# Nanobody mutations against a DUF1033 family protein

The target is a DUF1033 family protein from Jeotgalibacillus.

Target sequence: MWRIVQLKSDAEPWWFLDGWESDIVKEWTFETKKDSFTFYKELMEEQLLKYEKVRVKRGTQSAFWNADEFFFCDDCDEDLQVYHGFILFQQQMPFTKNHMTDDEKRFFDSIFTQQKEA

Starting nanobody, numbered sequentially: EVQLVESGGGLVQPGGSLRLSCAASGRTYRINVMAWYRQAPGKGRELVAGITPSGRTIYADSVKGRFTISRDNAKNTLYLQMNSLRPEDTAVYYCAAAVVSDTDLVIVEDDDFDYWGQGTLVTVSS

Backbone model:
Amino acid sequence: MWRIVQLKSDAEPWWFLDGWESDIVKEWTFETKKDSFTFYKELMEEQLLKYEKVRVKRGTQSAFWNADEFFFCDDCDEDLQVYHGFILFQQQMPFTKNHMTDDEKRFFDSIFTQQKEA
Amino acid sequence: EVQLVESGGGLVQPGGSLRLSCAASGRTYRINVMAWYRQAPGKGRELVAGITPSGRTIYADSVKGRFTISRDNAKNTLYLQMNSLRPEDTAVYYCAAAVVSDTDLVIVEDDDFDYWGQGTLVTVSS
């Protein structure tokens, strides 16, 4: 079972803070690896059009944000950066670069390198 | 630029307590997640605990219920209260900080933290 989750949080998705599941705003499930990879690519391409900034860790853990989108935090006495995060799961485990074939690494890297500017 | 300086390490008996501090200086308004890591002799570096500016936390299973991470955003200082210490807690403890990028560039990288302290030694031994 393959799963993609979308999070909205004051932290990037790769921290897996205690209780992080409460930040999930959308999720999608897939029976096959291939369907999940195709959907992930299309989803990331959509986010790259909506957001100015992106950071990607381990091939598949991505955070997207616009600098002017904040959470107001009364207790912190400051605004907190809003992150739109995405994680790809195989079963209950994040599917990351360490689990990929060379071809899979190229597939996921290509999603973001086509949009990179120096 | 951010500089991190740890303090509070030392020798303590099993069952004892220590409080570690990490003072951040420089461009500290960009700091987001801060964390404590530790590295025992001959082992890899491992996460102990992390905390966001809003106070959200993560703990390694091995320290839950014994260690408490906290931060004082006004003083730019990170703390680790370590209670019920065990010999296996012996390690060099490192402070780490991740900052919010202020550039428009797309960034693809594997490192989670941008700045690290020098470490402070904690030895738990009778």

All structures and binding changes here come from a computational model that judges predicted interfaces, not from measurement.

## Round 1: serine in place of Thr52, arginine in place of Pro53

In the binder's CDR2 loop, Thr52 rests against target Leu17, while Pro53 only grazes target Cys76, Glu78 and Leu80. With serine and arginine substituted, the modelled interface improves, and this variant becomes the parent sequence, the basis for further mutations.

Arg53 forms a salt bridge with target Glu78 and leans on Leu80, while Ser52 eases away from Leu17. Binder Arg56 and Asn73 also gain hydrogen bonds. The charge pairing is a plausible cause, though this round cannot separate the two mutations.

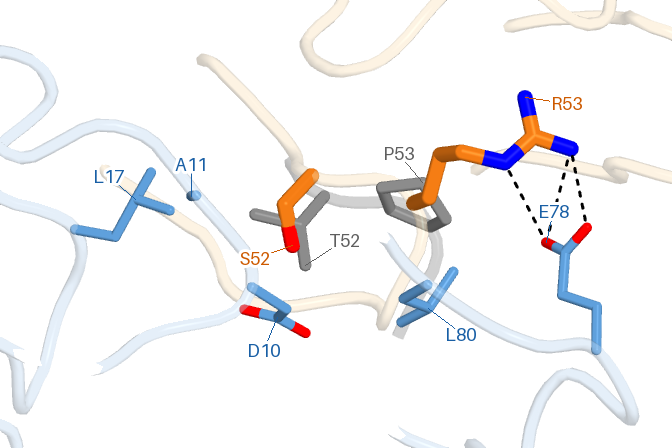
Serine and arginine in place of Thr52 and Pro53, with old side chains gray, new ones orange, and target Asp10, Ala11, Leu17, Glu78 and Leu80 blue. Here and below, any dashes link polar atoms that lie close in one sampled model; the text counts only contacts that most of the models share.

## Round 2: threonine in place of Ile107

Ile107, in CDR3, lies against target Arg55 and shares a backbone hydrogen bond with target Val56. The threonine variant ranks about the same, so the parent sequence stays.

Thr107 merely brushes target Val56 and Phe112, suggesting that the isoleucine's contacts are dispensable.

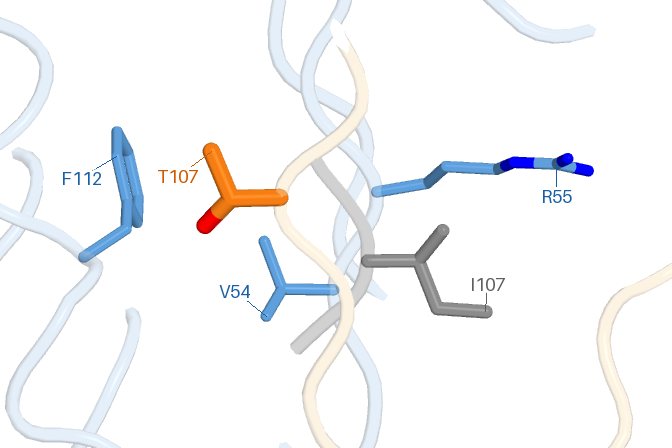
Threonine in place of Ile107, with target Val54, Arg55 and Phe112.

## Round 3: threonine in place of Val106

Binder Val106 nestles against target Val54 and Phe112. Threonine, similar in shape but polar, leaves the ranking essentially unchanged and is not kept.

Thr106 touches target Arg55 and pairs its backbone with target Val54 and Val56. Such bonds need no particular side chain, which may explain the tolerance.

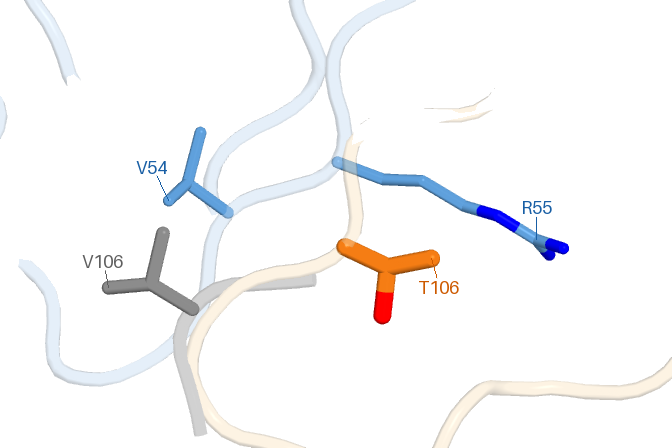
Threonine in place of Val106 beside target Val54 and Arg55, with the old binder overlaid on the new pose.

## Round 4: glycine in place of Arg53

Binder Arg53 pairs with target Glu78 and contacts Leu80. With glycine there, the design underperforms in silico, and arginine stays.

Gly53 only skims target Asp10, Cys76 and Glu78, and binder Arg56 and Asp110 lose hydrogen bonds. This single mutation supports a role for the arginine side chain, although glycine's flexibility may also unsettle the loop.

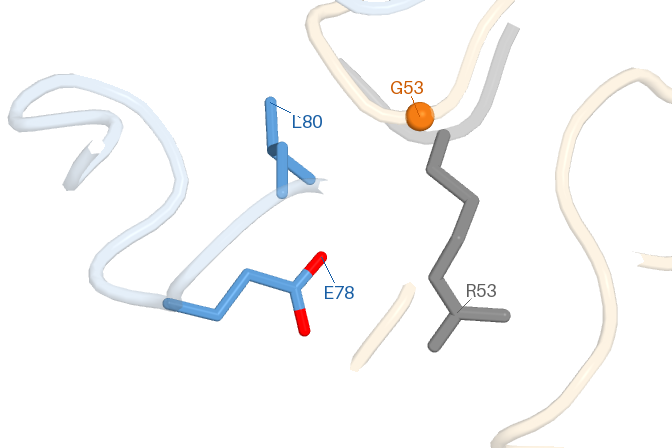
Glycine in place of Arg53, with target Glu78 and Leu80.

## Round 5: serine in place of Asp102

Asp102 of CDR3 makes only glancing contact with target Lys53. Serine performs on a par with it, leaving the parent sequence as it is.

Ser102 makes a backbone hydrogen bond to that lysine. The negative charge apparently contributes little here.

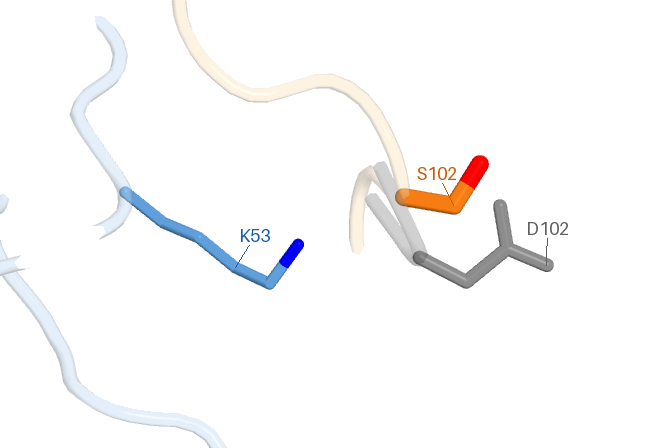
Serine in place of Asp102, with target Lys53.

## Round 6: glutamine in place of Asp104

Binder Asp104 sits at the fringe of target Glu52 and Lys53. The modelled interface holds steady with glutamine, which is not adopted.

Gln104 scarcely reaches Lys53. With both an acid and a base nearby, removing the charge may cancel a weak repulsion along with a weak attraction.

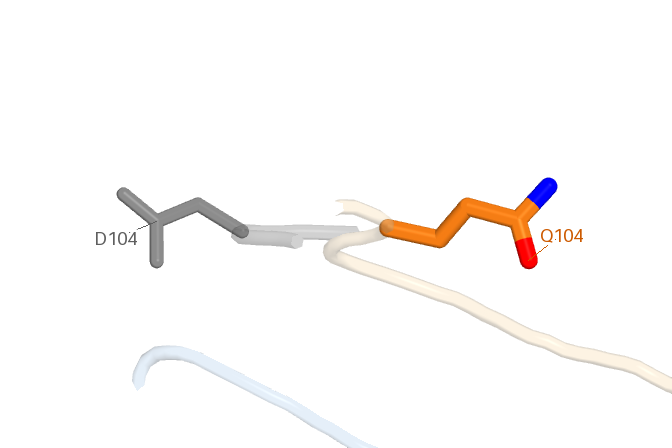
Glutamine in place of Asp104, with the old binder overlaid on the new pose and no target residue near enough to draw.

## Round 7: methionine in place of Ser101, tryptophan in place of Asp112

In CDR3, Ser101 touches target Trp65, while Asp112 lies against target Trp15 and forms a salt bridge with Arg58. Together, methionine and tryptophan rank worse and are dropped.

Met101 contacts target Arg55 and Trp65. Trp112 rests on Arg58, without the salt bridge or the Trp15 contact. Losing that charge pair may outweigh the added packing, but neither mutation is tested alone.

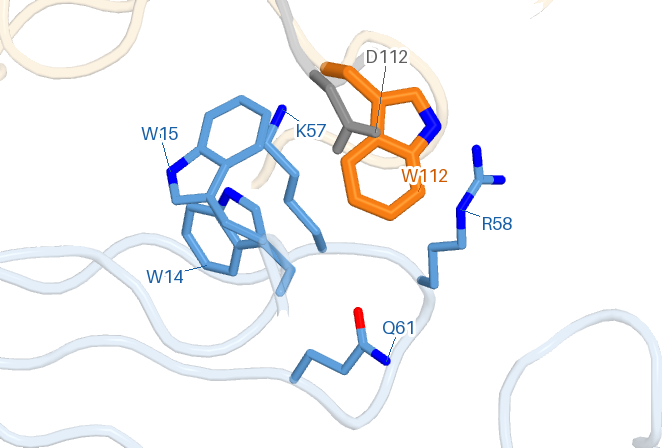
Tryptophan in place of Asp112, with target Trp14, Trp15, Lys57, Arg58 and Gln61.

## Round 8: aspartate in place of Val108

Val108 of CDR3 has only marginal contact with target Val56. The aspartate variant outperforms the parent sequence in silico and replaces it.

Asp108 bonds backbone to backbone with Val56 and forms a salt bridge with target Lys97, despite the like charge of target Asp109 nearby. Binder Asp104 and Val106 also gain backbone bonds to the target strand. Similar backbone pairing brings no gain in round 3, so an acid facing this basic patch is the likelier explanation.

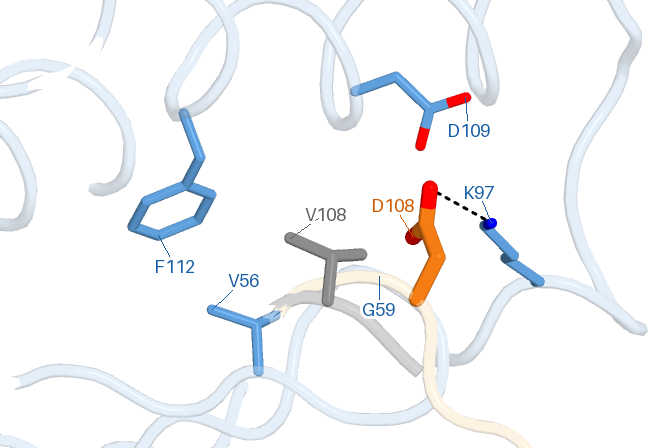
Aspartate in place of Val108, with target Val56, Gly59, Lys97, Asp109 and Phe112.

## Round 9: glutamate in place of Thr103

Thr103, in CDR3, hardly reaches target Lys53. Glutamate makes no appreciable difference to the ranking and is set aside.

Glu103 stays just as peripheral. An added acid probably helps only where it can engage a positive partner.

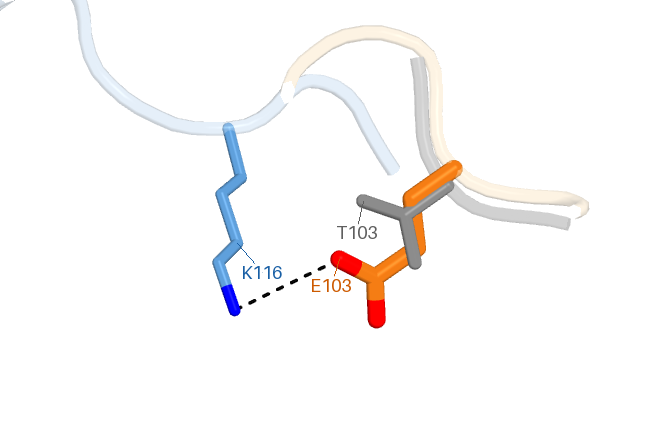
Glutamate in place of Thr103, with target Lys116.

## Round 10: glycine in place of Ser54

Ser54 of CDR2 hydrogen-bonds to target Asp10. With glycine, the design ranks level with the parent sequence, which is retained.

Gly54 loses the bond and only brushes target Asp10, Cys73 and Leu80, while binder Val100 gains contact with target Trp65. The bond may be worth little, or the new packing may offset it.

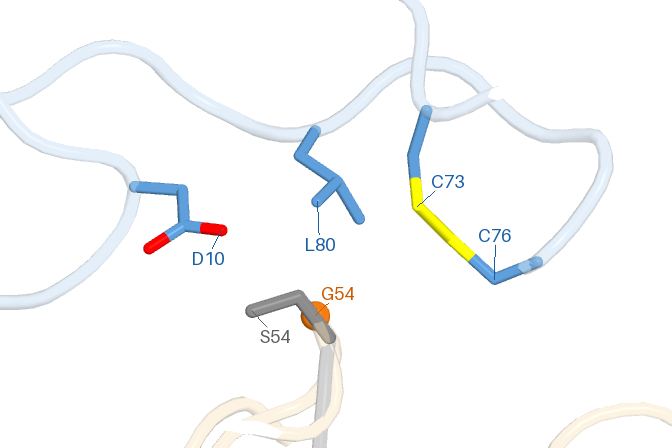
Glycine in place of Ser54, with target Asp10, Cys73, Cys76 and Leu80.

## Round 11: leucine in place of Val106, glutamine in place of Glu109

Binder Val106 now pairs with the backbone of target Val54 and Val56 and touches Arg55, the salt-bridge partner of binder Glu109. The double mutation neither improves nor worsens the modelled interface appreciably and is not carried forward.

Leu106 preserves valine's contacts. Gln109 trades the salt bridge for a backbone hydrogen bond to target Arg58 and packing against Arg58 and Lys97, possibly an even exchange.

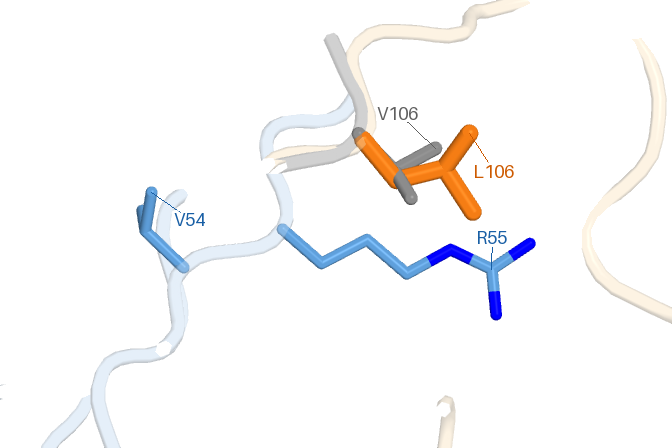
Leucine in place of Val106, with target Val54 and Arg55.

## Round 12: proline in place of Asp104

In the current parent sequence, Asp104 has a salt bridge to target Lys53 and a backbone bond to target Val54. Proline ranks much the same, and aspartate remains.

Pro104 keeps the backbone bond without the salt bridge. As with glutamine earlier, the charge at this position seems optional.

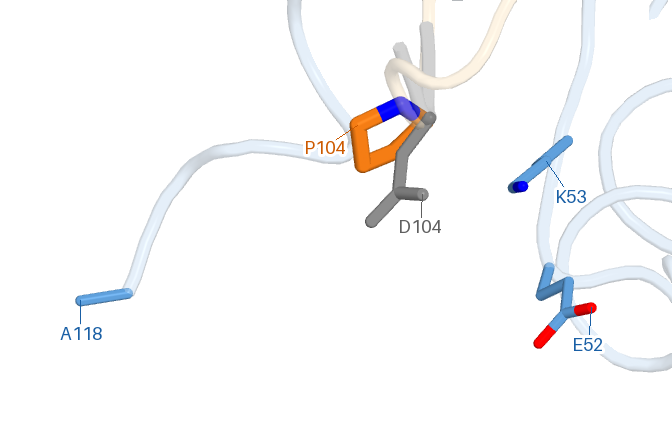
Proline in place of Asp104, with target Glu52, Lys53 and Ala118.

## Round 13: isoleucine in place of Asn32, lysine in place of Ala98

Asn32 in CDR1 hydrogen-bonds to target Glu12, and Ala98 in CDR3 sits against target Trp15. When isoleucine and lysine replace them, the modelled interface deteriorates, so both are discarded.

Ile32 contacts target Tyr83 instead, Lys98 still meets Trp15, and binder Asp114 loses its salt bridge to target Arg55. The cost could come from the missing polar contacts or from a long, charged side chain crowding the tryptophan; the two mutations cannot be disentangled.

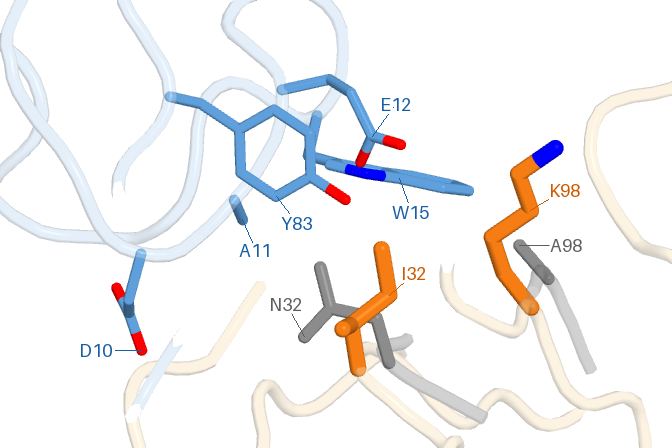
Isoleucine and lysine in place of Asn32 and Ala98, with target Asp10, Ala11, Glu12, Trp15 and Tyr83.

## Round 14: valine in place of Thr103

Binder Thr103 lightly touches target Lys53. Swapping its hydroxyl for a methyl group leaves the ranking about where it is, and the parent sequence stands.

Val103 is equally loosely engaged. Given the glutamate result too, this position appears indifferent to polarity.

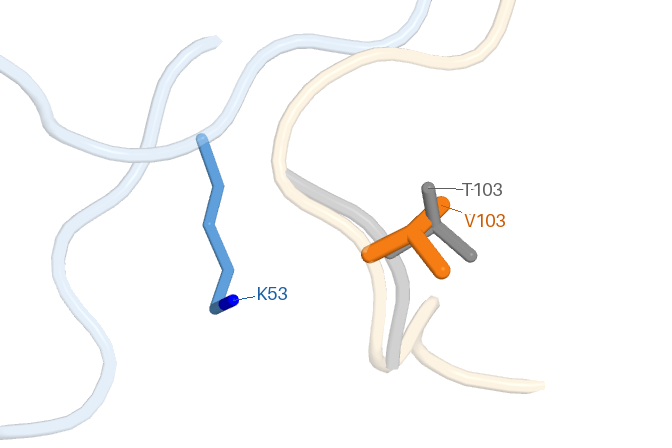
Valine in place of Thr103, with target Lys53.

## Round 15: methionine in place of Ile58

Ile58 of CDR2 leans on target Leu17. Methionine performs comparably in silico and is not taken up.

Met58 reaches target Trp15 as well as Leu17. Perhaps the cost of ordering a more flexible side chain offsets the extra contact.

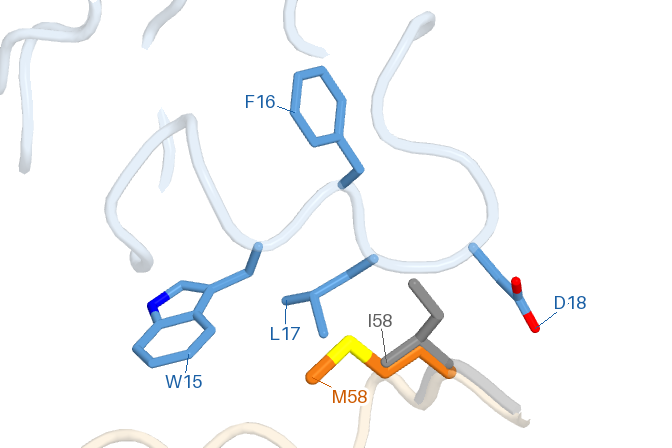
Methionine in place of Ile58, with target Trp15, Phe16, Leu17 and Asp18.

## Round 16: serine in place of Asp111

Asp111 in CDR3 makes a backbone hydrogen bond to target Lys57. The serine variant roughly ties with the parent sequence, which stays.

Ser111 makes the same bond, so the main chain probably matters more here than the charge.

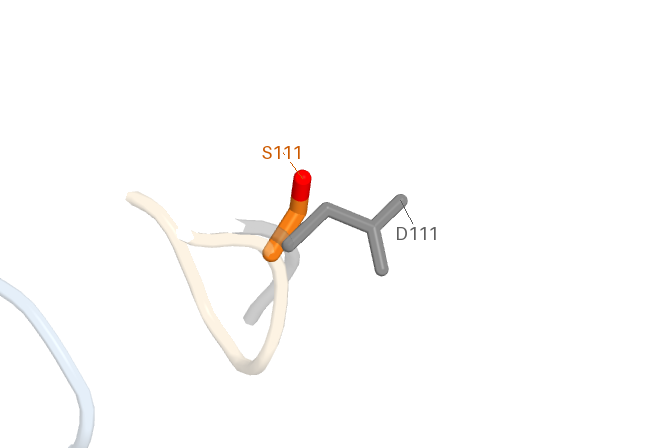
Serine in place of Asp111, with no target residue close enough to show.

## Round 17: alanine in place of Arg56

Arg56 in CDR2 forms salt bridges with target Asp10 and Asp23, hydrogen-bonds to Ser9 and the Gly19 backbone, and lies against Leu17. Trimming it to alanine has no clear effect on the ranking, and arginine is retained.

Ala56 keeps only the Leu17 contact, while binder Val100 picks up target Trp65. The contacts do not explain why so large a loss costs so little.

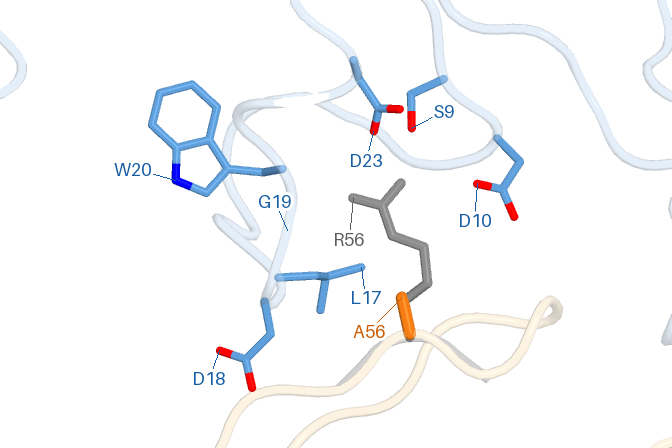
Alanine in place of Arg56, with target Ser9, Asp10, Leu17, Gly19 and Asp23 among the residues drawn.

## Round 18: alanine in place of Phe113

Phe113 in CDR3 presses against target Trp15. With alanine, the design ranks better and becomes the parent sequence.

Ala113 only grazes Trp15, and binder Ala98 also loses its packing there. Meanwhile binder Ile58 gains contact with target Phe16, and binder Val100 with target Gln81. Removing the bulky ring may let the loops settle more comfortably, though the local contacts alone do not account for the gain.

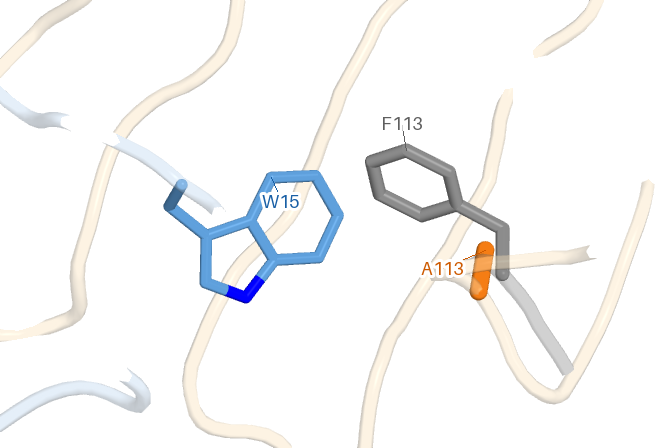
Alanine in place of Phe113, with target Trp15.

## The resulting design

The best design overall carries Ser52, Arg53, Asp108 and Ala113. It ranks far better than the starting nanobody, and its interface is predicted with confidence.

Final sequence: EVQLVESGGGLVQPGGSLRLSCAASGRTYRINVMAWYRQAPGKGRELVAGISRSGRTIYADSVKGRFTISRDNAKNTLYLQMNSLRPEDTAVYYCAAAVVSDTDLVIDEDDDADYWGQGTLVTVSS

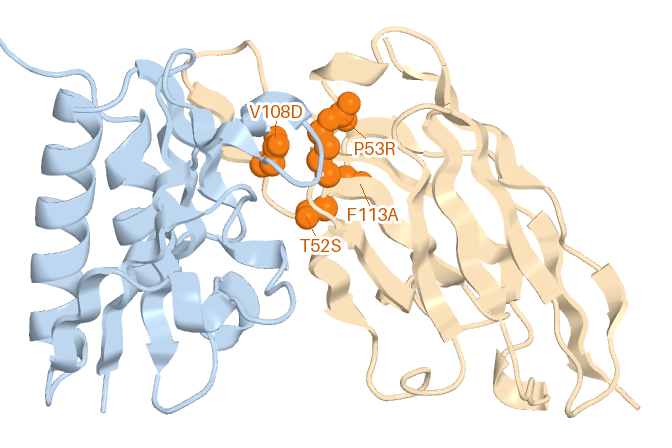
The whole final complex, with the target pale blue, the binder pale orange and side chains that differ from the start as orange spheres.

## What this target wants from a binder

The predictions favor well-placed charges. In CDR2, that means arginine at position 53, reaching target Glu78 and Leu80. In CDR3, it means acids facing the target's basic strand and loop: in the final model, binder Asp108 pairs with target Arg55 and Lys57, Glu109 with Lys97, Asp112 with Arg58, and Asp114 with Arg55. Of these acids, only Asp108 is supported by a single mutation.

The favored designs also lay the backbone of binder positions 104, 106 and 108 along target Val54 and Val56. Binder Val33 and Asp112 cover target Trp15, with alanine preferred to phenylalanine at position 113, and a hydrophobic residue at 58 meets target Leu17. The substitutions tried at binder positions 54, 56, 102 to 104, 106, 107 and 111 change little, even where the original contacts look extensive.

The predictions disfavor glycine at binder position 53, methionine at 101 combined with tryptophan at 112, and isoleucine at 32 combined with lysine at 98. Overall, matching charges and leaving room near target Trp15 appear to do more for predicted binding than adding bulk.